The starting design was an antibody Fv modelled against ClpS, the ATP-dependent Clp protease adapter protein of Leptothrix cholodnii. VH sat mostly on the target's loops, while VL lay largely against the neighboring helices.

Target sequence: MSDQKPNTPNVPAPPDDGQGAVIAEKQLQRVEPPRVYQVVMLNDDFTPMEFVVMVLQQFFRHDLEAATQIMLKIHHEGRAVCGVYTQDVAATKVEMVQAAARRAGHPLQCTMEVA

Starting design: VH: QVQLVQSGAEVKKPGASVKVSCKASGYTFTKADIHWVRQAPGQGLEWMGRINIKEGLIKYAPRLQDRVTMTRDTSTSTVYMELSSLRSEDTAVYYCARMRKSGLDYWGQGTTVTVSS VL: DVVMTQSPLSLPVTLGQPASISCKSSQSELPELLLSALNWFQQRPGQSPRRLIYEASKRDSGVPDRFSGSGSGTDFTLKISRVEAEDVGVYYCMQSLGDPPTFGQGTRLEIK

Computed backbone of the complex, before any changes:
């Protein structure tokens, strides 16, 4: 291996910085992982807690006990993290939650921020 | 001081409509929902529906959804409830109430609606 | 819808004596949250309801301290330590945990 198969006629041993393989590996190592986002649910004076628990179970896959504790945190602290996702997944979660809330007549606020 | 002041008593015939107003004061009108609750003579409290003032989001009681309409006017801080196709069973006192966090904390004085033939 | 069941439905009480009203919820899955959404109202004859208690045990502004609320799980109680003539009326519990909010049937308190 020098990985140099004999059919690479003038492959310098170093596929390094001048060689694509080494440069590619360094670039991959320097590429930051995709940012993850946390989806945050905000407390409001309107939305029934049972609805919020249902959302936490259905859209964020929390079991009843975890969803209840997250709802209590929202209630007492004004906000809580519902989950952490890549940007496009987090945005989809926010949209689905807000659409479901408005269909049920609730102004529930859900947002995303870099984790 | 929070107040909800309702329009006056109404006498209606079956088949007519009634529109009750509820004027809010003493708080930021958009920071609470308004619920409507009615009470037939000698009976308990029946929830009719609610309107979120900020976004205009509405939910009606399923038994009434075909006949009830709730609207708001933020310029006058007033909510309206209209009930159509009135029947004698709609004879009741109609209340508006403000919903904050944990419950209905302020109530209007009530509007008596009498439906008689 | 969540069913709220009050007992007794009629409560004659001697002036100066205590009174106790029970409210039971059909919602048993979220007992910790129900505490945050359980309310008591007083309706004096000819008047609109007035909130007495919110979050199961917190007295609303201007409510005399002879009124107290307690409870856990699905069972809640309103107590009046010493009934006064002005306490005559109908008392309702209400839950706002679920959608829609729902009321108990009411308890009519009268002086014997």
């Amino acid at each position: 291996m020098s990985d140099q198969k004999p059919n690479t006629p003038n492959v310098p041993a170093p596929p390094d910085d001048g060689q694509g393989a080494v440069i590619a590996e360094k670039q991959l190592q320097r590429v930051e992982p995709p940012r993850v986002y946390q989806v945050v649910m905000l407390n409001d004076d309107f939305t029934p807690m049972e609805f919020v628990v249902m959302v936490l179970q259905q859209f964020f896959r929390h079991d009843l006990e975890a969803a209840t504790q997250i709802m209590l945190k929202i209630h007492h602290e004004g906000r809580a993290v519902c989950g952490v996702y890549t940007q496009d997944v987090a945005a989809t979660k926010v949209e689905m939650v807000q659409a479901a809330a408005r269909r049920a007549g609730h102004p529930l606020q859900c947002t995303m921020e870099v984790a | 001081q929070v107040q909800l002041v309702q329009s006056g008593a109404e006498v209606k015939k079956p088949g007519a409509s009634v529109k009750v107003s509820c004027k809010a004061s003493g708080y930021t009108f958009t920071k609470a929902d308004i619920h409507w609750v009615r009470q037939a003579p000698g009976q308990g409290l029946e929830w009719m529906g609610r309107i979120n003032i900020k976004e205009g989001l509405i939910k009606y009681a399923p038994r009434l959804q075909d006949r009830v309409t709730m609207t708001r006017d933020t310029s006058t801080s007033t909510v309206y409830m209209e009930l159509s196709s009135l029947r004698s069973e709609d004879t009741a006192v109609y209340y508006c109430a403000r919903m904050r966090k944990s419950g209905l904390d302020y109530w209007g004085q009530g509007t008596t609606v009498t439906v008689s033939s | 819808d969540v069913v709220m069941t009050q007992s007794p439905l009629s409560l004659p009480v001697t002036l100066g004596q205590p009174a106790s009203i029970s409210c039971k919820s059909s919602q048993s899955e979220l007992p910790e949250l129900l505490l945050s959404a359980l309310n008591w109202f007083q309706q004096r004859p000819g008047q609109s309801p007035r909130r007495l208690i919110y979050e199961a045990s917190k007295r609303d502004s201007g409510v005399p301290d002879r009124f107290s609320g307690s409870g856990s799980g699905t069972d809640f109680t309103l107590k009046i330590s010493r009934v006064e003539a002005e306490d005559v009326g109908v008392y309702y519990c209400m839950q706002s945990l679920g959608d829609p909010p729902t009321f108990g049937q009411g308890t009519r308190l009268e002086i014997k």

Numbering is sequential along each chain. VH D33 rested on target F46, and VH R100 formed a salt bridge with target D45. VH R50, N52, E55 and L57 covered the target stretch from R102 to P107. VL L33 nestled among target M49, T68, M71 and L72, and VL L97 made backbone hydrogen bonds with target M49 and E50. All structures and binding changes here are predictions, not measurements. Each mutant was built on the best design so far, the incumbent, and compared with it.

VH R50L with VL L97S scored far below the start. The arginine had hydrogen-bonded to target H106 and the backbone of A104 and G105, which a leucine side chain cannot do, and serine offers less surface to target M49 and E50. The mutant could not be placed reliably, so its contacts are unknown.

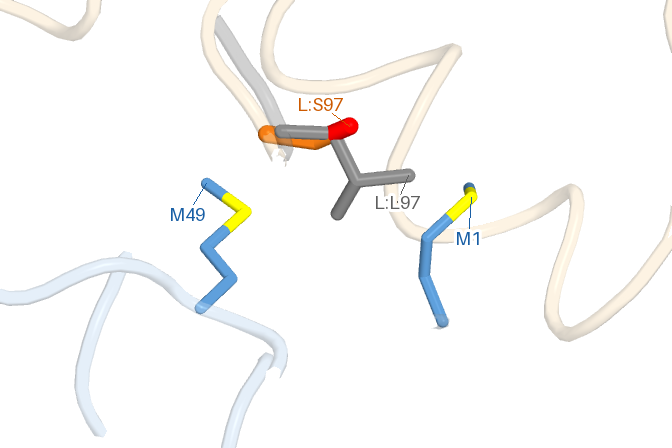
VL L97S with target M1 and M49, the old binder overlaid on the new pose, shows the old side chain in gray, the new in orange and target residues in blue. Dashes in these pictures mark polar contacts in a single prediction; the text follows the consensus of the predictions, so the two can differ.

VH N52V with VL S36L ranked level with the start, which stayed. Valine took over the packing on target P107, and leucine that on target M49 and H75. Both sites apparently accepted a nonpolar side chain.

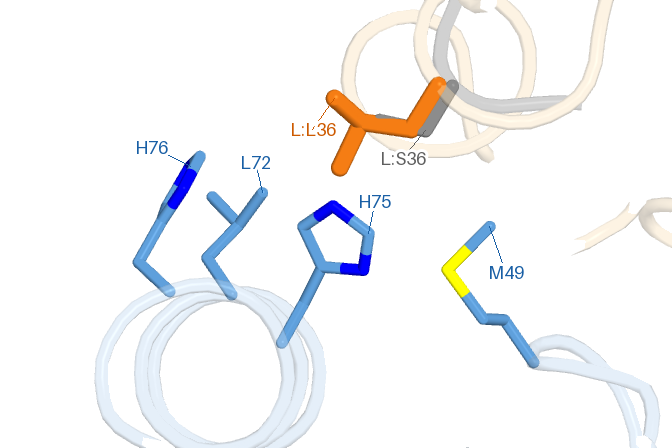
VL S36L is shown with target M49, L72, H75 and H76.

Combining VH D33M, VH K59A and VL E29L was computed to be unfavorable. Methionine still lay against target F46, and the other two positions had been peripheral. Nearby, however, VH R50 lost its hydrogen bond to target H106 and VH N52 left target P107, suggesting that CDR-H2 sat less well.

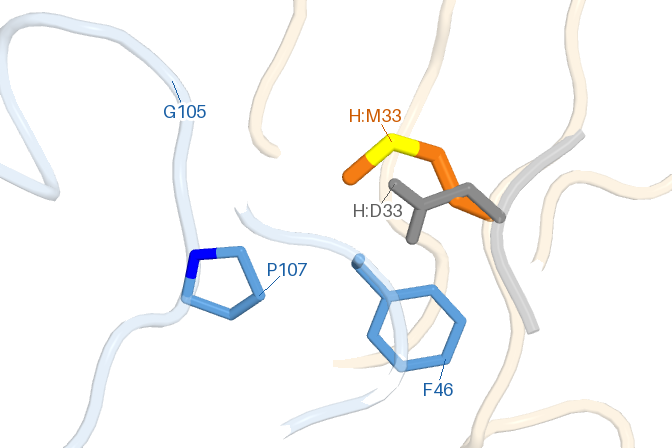
VH D33M appears with target F46, G105 and P107.

VH R50S plus VL D99V made little difference and was not kept. Both hydrogen bonds to target H106 disappeared, though valine retained the packing on target P48. VH N52 and L57 now met target F46, and VH E55 bonded to target Q109, which may have compensated.

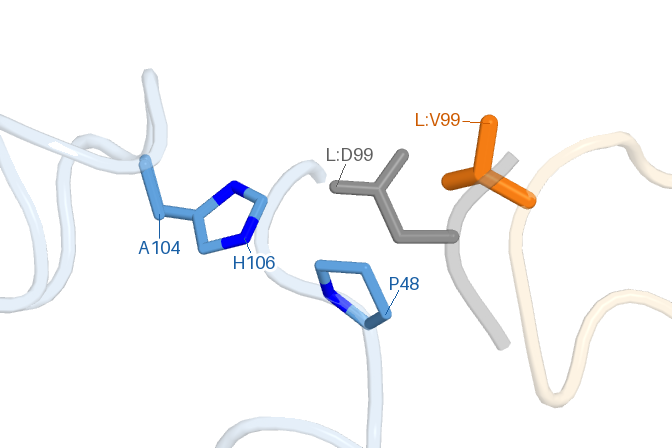
VL D99V is drawn with target P48, A104 and H106.

With VH D33K, VH K59L and VL G98H, the design ranked far lower. The lysine reversed a charge beside target F46, and histidine added bulk near target P48 and E50. No dependable pose emerged to show whether either mattered.

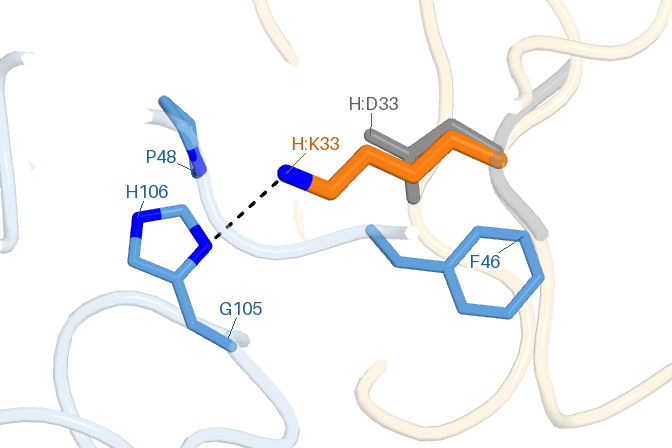
VH D33K is shown with target F46, P48, G105 and H106, the old binder overlaid on the new pose.

The mutant carrying VH K31D, VH N52V and VL L97F outperformed the start in silico and became the incumbent. Phenylalanine preserved the backbone bonds and packing with target M49 and E50, valine rested on target P107, and aspartate only grazed target F46. Elsewhere, VH M99 gained contact with target F46, and VL L30 moved from target E50 to L64 and T68. Better nonpolar packing is a plausible explanation, but no single substitution can be credited.

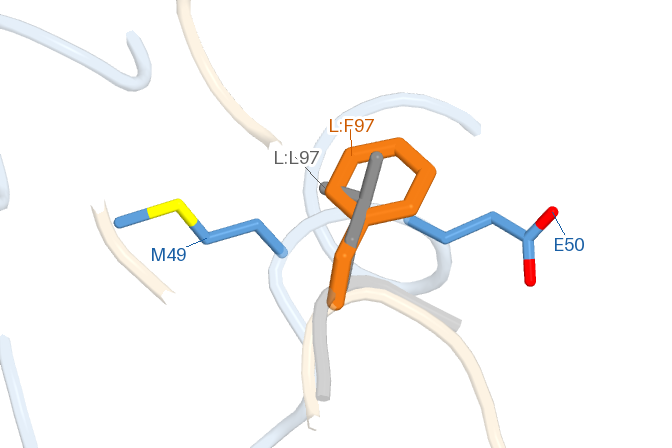
VL L97F appears beside target M49 and E50.

VL L33V with VL G98W scored below this incumbent. Leucine had packed against target M49, T68, M71 and L72, whereas the shorter valine only brushed T68 and M71. Tryptophan hardly reached target E50, and the pose shifted. An underfilled hydrophobic patch may have contributed.

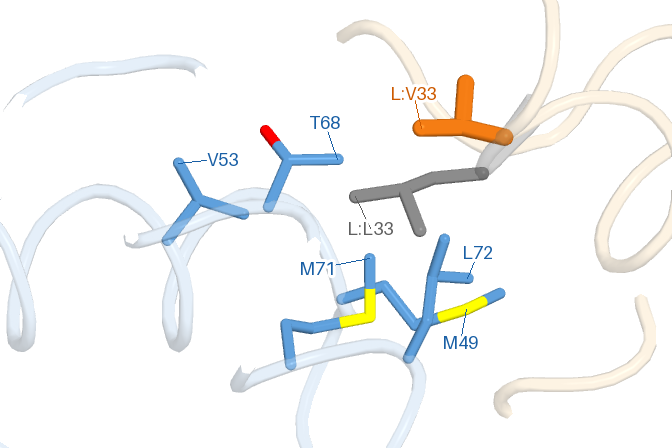
VL L33V is drawn with target M49, V53, T68, M71 and L72.

VH L57W, VL G98M and VL D99Y together were computed to be strongly unfavorable. VH L57 had fitted against target R102, G105 and H106, and VL D99 had hydrogen-bonded to that histidine. All three replacements were larger, so crowding is possible, but the pose was too uncertain to tell.

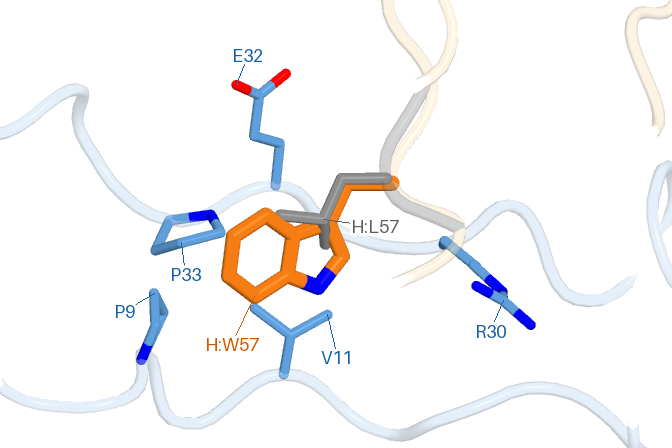
VH L57W is shown with target P9, V11, R30, E32 and P33, the old binder overlaid on the new pose.

VH A32S, VL Q27K and VL E55S ranked slightly lower as a set. The lysine formed a salt bridge with target E50, but VL S55 could not keep the glutamate's hydrogen bond to target H75, and VH K101 lost its backbone bond to target D45. VH S32 stayed at the edge of target F46. The new charge pair seemingly fell short of offsetting the losses.

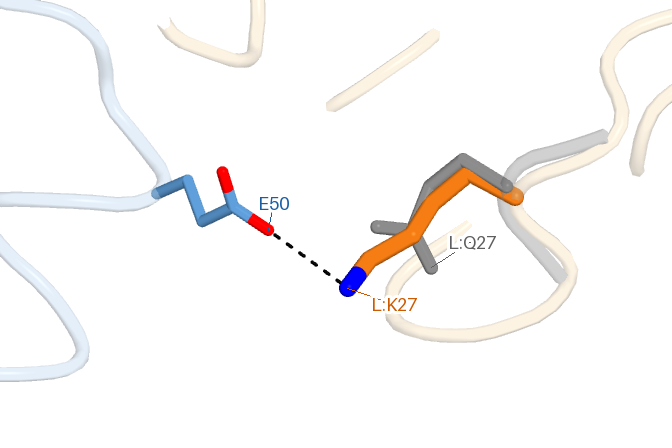
VL Q27K appears with target E50.

With VH S102R and VL F97L, the modelled interface improved, and both were carried forward. Serine had made just a backbone bond with target D45. Arginine kept it, added hydrogen bonds to the backbone of target D44 and T47, and packed against target D45 and M49. VL L97 kept its backbone bonds but stopped packing on target E50. A long hydrogen-bond donor suits a loop's exposed carbonyls, so arginine is the likelier contributor, although it was not tested alone.

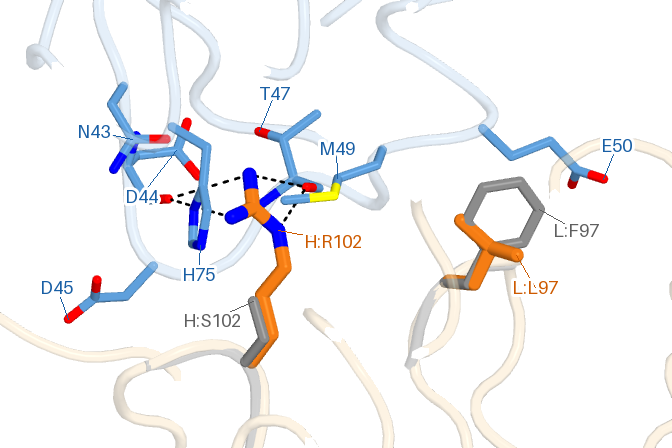
VH S102R and VL F97L are drawn with target N43, D44, D45, T47, M49, E50 and H75.

The VH triple R50Q, V52R and L57W underperformed in silico. All three new side chains packed against target F46, but VH A32 and D33 lost contact with that ring. Gone too were the hydrogen bonds from VH position 50 to target G105 and H106, and the salt bridge between VH E55 and target R102. The added packing was apparently a poor trade.

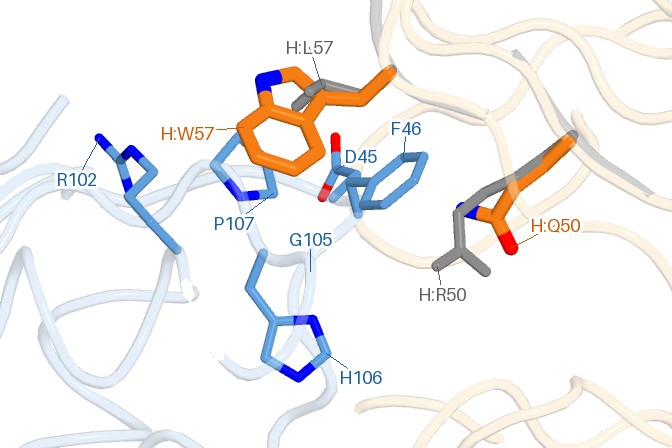
VH L57W and R50Q are shown with target D45, F46, R102, G105, H106 and P107, the old binder overlaid on the new pose.

After VH L57Y, VL L30K and VL E32S, the modelled interface deteriorated sharply. Lysine paired with target E50, but serine loosened the contact with target T68, and tyrosine lacked leucine's contact with target H106. VH R50 also lost its bonds to target G105 and H106, and VH V52 left target P107, again suggesting a disturbed CDR-H2.

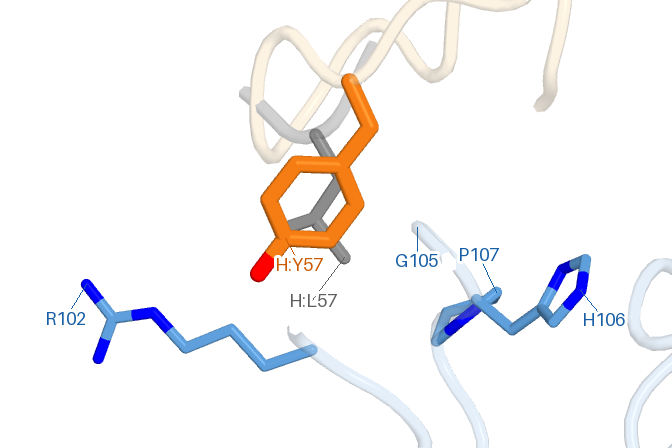
VH L57Y appears with target R102, G105, H106 and P107.

VH V52D, VH M99L and VL L97F scored far below the incumbent. Each position kept its target partners (P107, F46 and the M49/E50 pair, respectively), so the contacts do not readily explain the size of the drop. One possibility is the cost of stripping water from a charged aspartate to set it against proline.

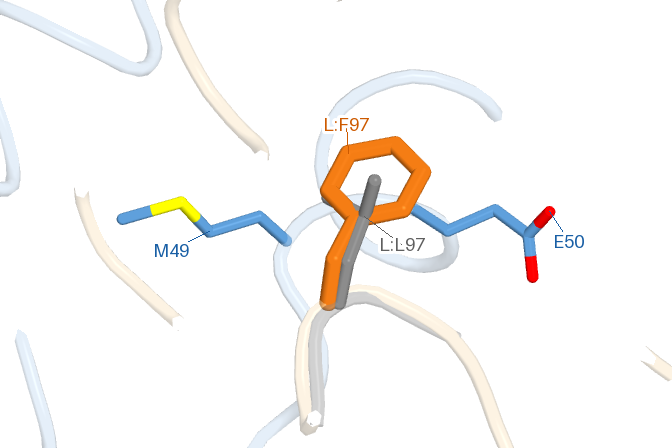
VL L97F is shown with target M49 and E50.

VH A32G, VL S36L and VL L97F ranked higher, giving a new incumbent. Glycine largely withdrew from target F46, leucine replaced serine against target M49 and H75, and phenylalanine added packing on target E50. VL L30 returned to target L64 and T68. Fuller nonpolar cover around target M49 may have helped, but both VL substitutions had also appeared in mutants that brought no gain, so the credit belongs to the combination.

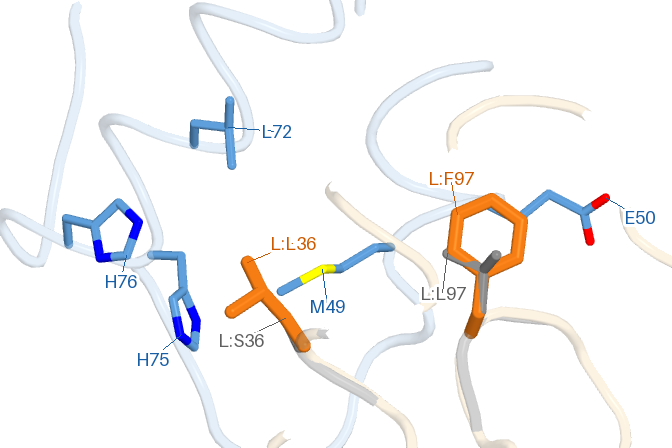
VL L97F and S36L are drawn with target M49, E50, L72, H75 and H76.

VH K101N with VL L33M scored about the same, leaving the incumbent in place. Asparagine kept the backbone bond to target D45. Methionine held all of leucine's partners and added target V53, while VL E55 lost its bond to target H75. The helical patch seemed to accept either long, nonpolar side chain.

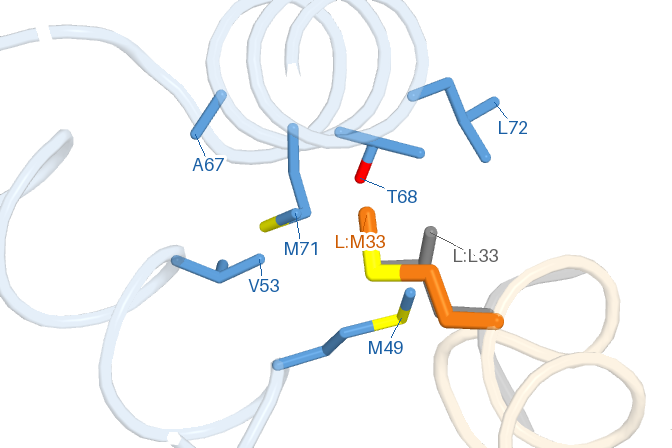
VL L33M appears with target M49, V53, A67, T68, M71 and L72.

VH K101R, VL F97L and VL G98S were computed to be roughly neutral and were not retained. Arginine preserved the backbone bond to target D45. Serine gained a hydrogen bond to target E50, while VL L97 lost the backbone bond to target M49, so gains and losses may have cancelled.

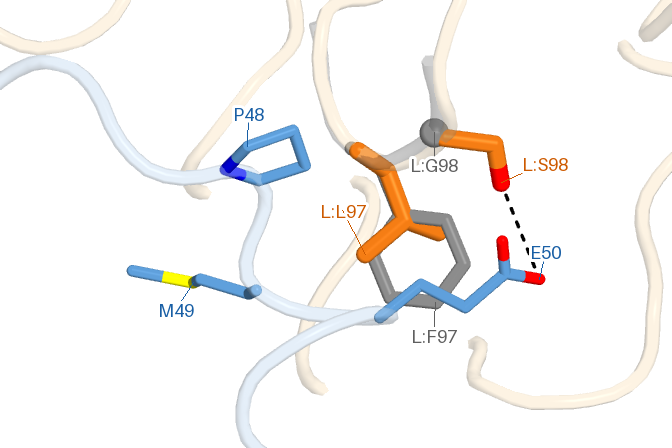
VL F97L and G98S are shown with target P48, M49 and E50.

VH G32W plus VL L30W ranked alongside the incumbent without replacing it. The VH tryptophan lay against target D45 and F46, and the VL one kept target L64 while exchanging T68 for V53. Both sites evidently had room for a large ring, with no net benefit.

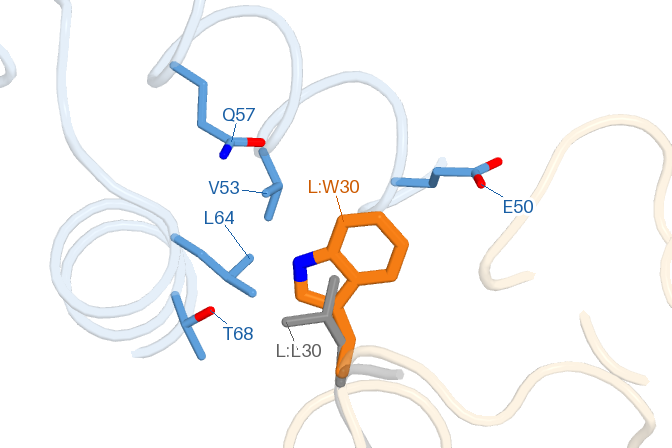
VL L30W is drawn with target E50, V53, Q57, L64 and T68.

VH G32Y, VH M99W and VL G98L left the ranking essentially unchanged, and the incumbent stood. Both aromatics packed against target F46, tryptophan bonded to the backbone of target D45, and leucine reached target E50. Why these additions brought no predicted gain is not clear from the contacts.

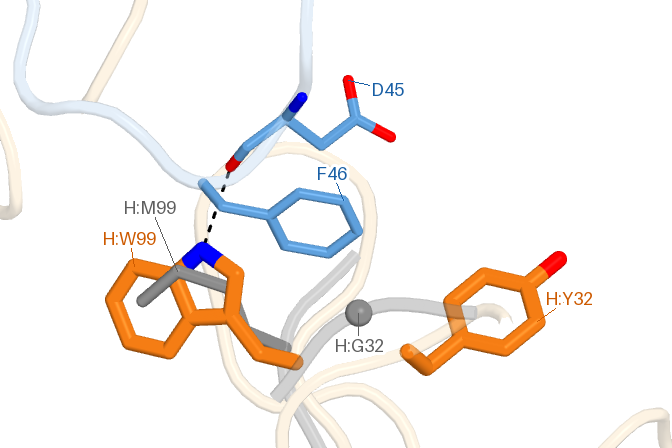
VH M99W and G32Y appear with target D45 and F46.

The best design overall carried VH K31D, A32G, N52V and S102R with VL S36L and L97F. It ranked far above the start, and its interface was predicted with confidence.

Final design: VH: QVQLVQSGAEVKKPGASVKVSCKASGYTFTDGDIHWVRQAPGQGLEWMGRIVIKEGLIKYAPRLQDRVTMTRDTSTSTVYMELSSLRSEDTAVYYCARMRKRGLDYWGQGTTVTVSS VL: DVVMTQSPLSLPVTLGQPASISCKSSQSELPELLLLALNWFQQRPGQSPRRLIYEASKRDSGVPDRFSGSGSGTDFTLKISRVEAEDVGVYYCMQSFGDPPTFGQGTRLEIK

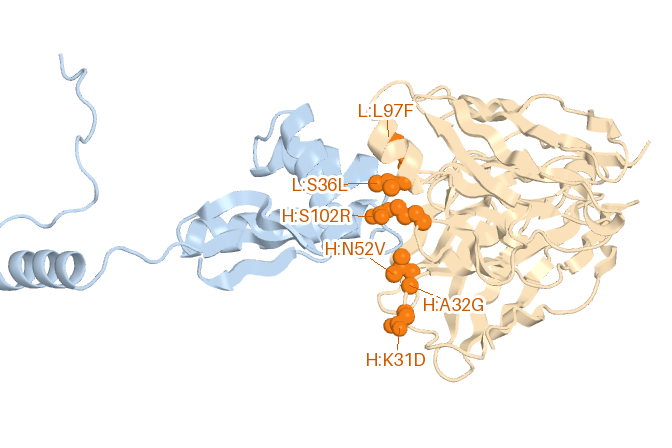
The whole final complex is shown with the target in pale blue, the binder in pale orange and side chains that differ from the start as orange spheres.

The predictions favored a binder that surrounded target M49 with nonpolar side chains and hydrogen-bonded to the adjacent loop. In VL, that meant leucine or methionine at 33 for target M49, T68, M71 and L72, and phenylalanine or leucine at 97 with its backbone paired to target M49 and E50. The best combination also set VL L36 and E55 against target H75. In VH, it meant arginine at 102 for the backbone of target D44, D45 and T47, with VH D33 and M99 against target F46. The target's R102 to P107 stretch was best served by VH R50, E55 and L57, with a compact, uncharged residue at VH 52.

The predictions disfavored mutants with an aromatic at VH 57, a charge at VH 52, a replacement for VH D33, valine at VL 33 or serine at VL 97, though each came with other substitutions. Extra bulk at VH 32 was tolerated without reward, and a new salt bridge to target E50 did not rescue mutants that lost hydrogen bonds elsewhere.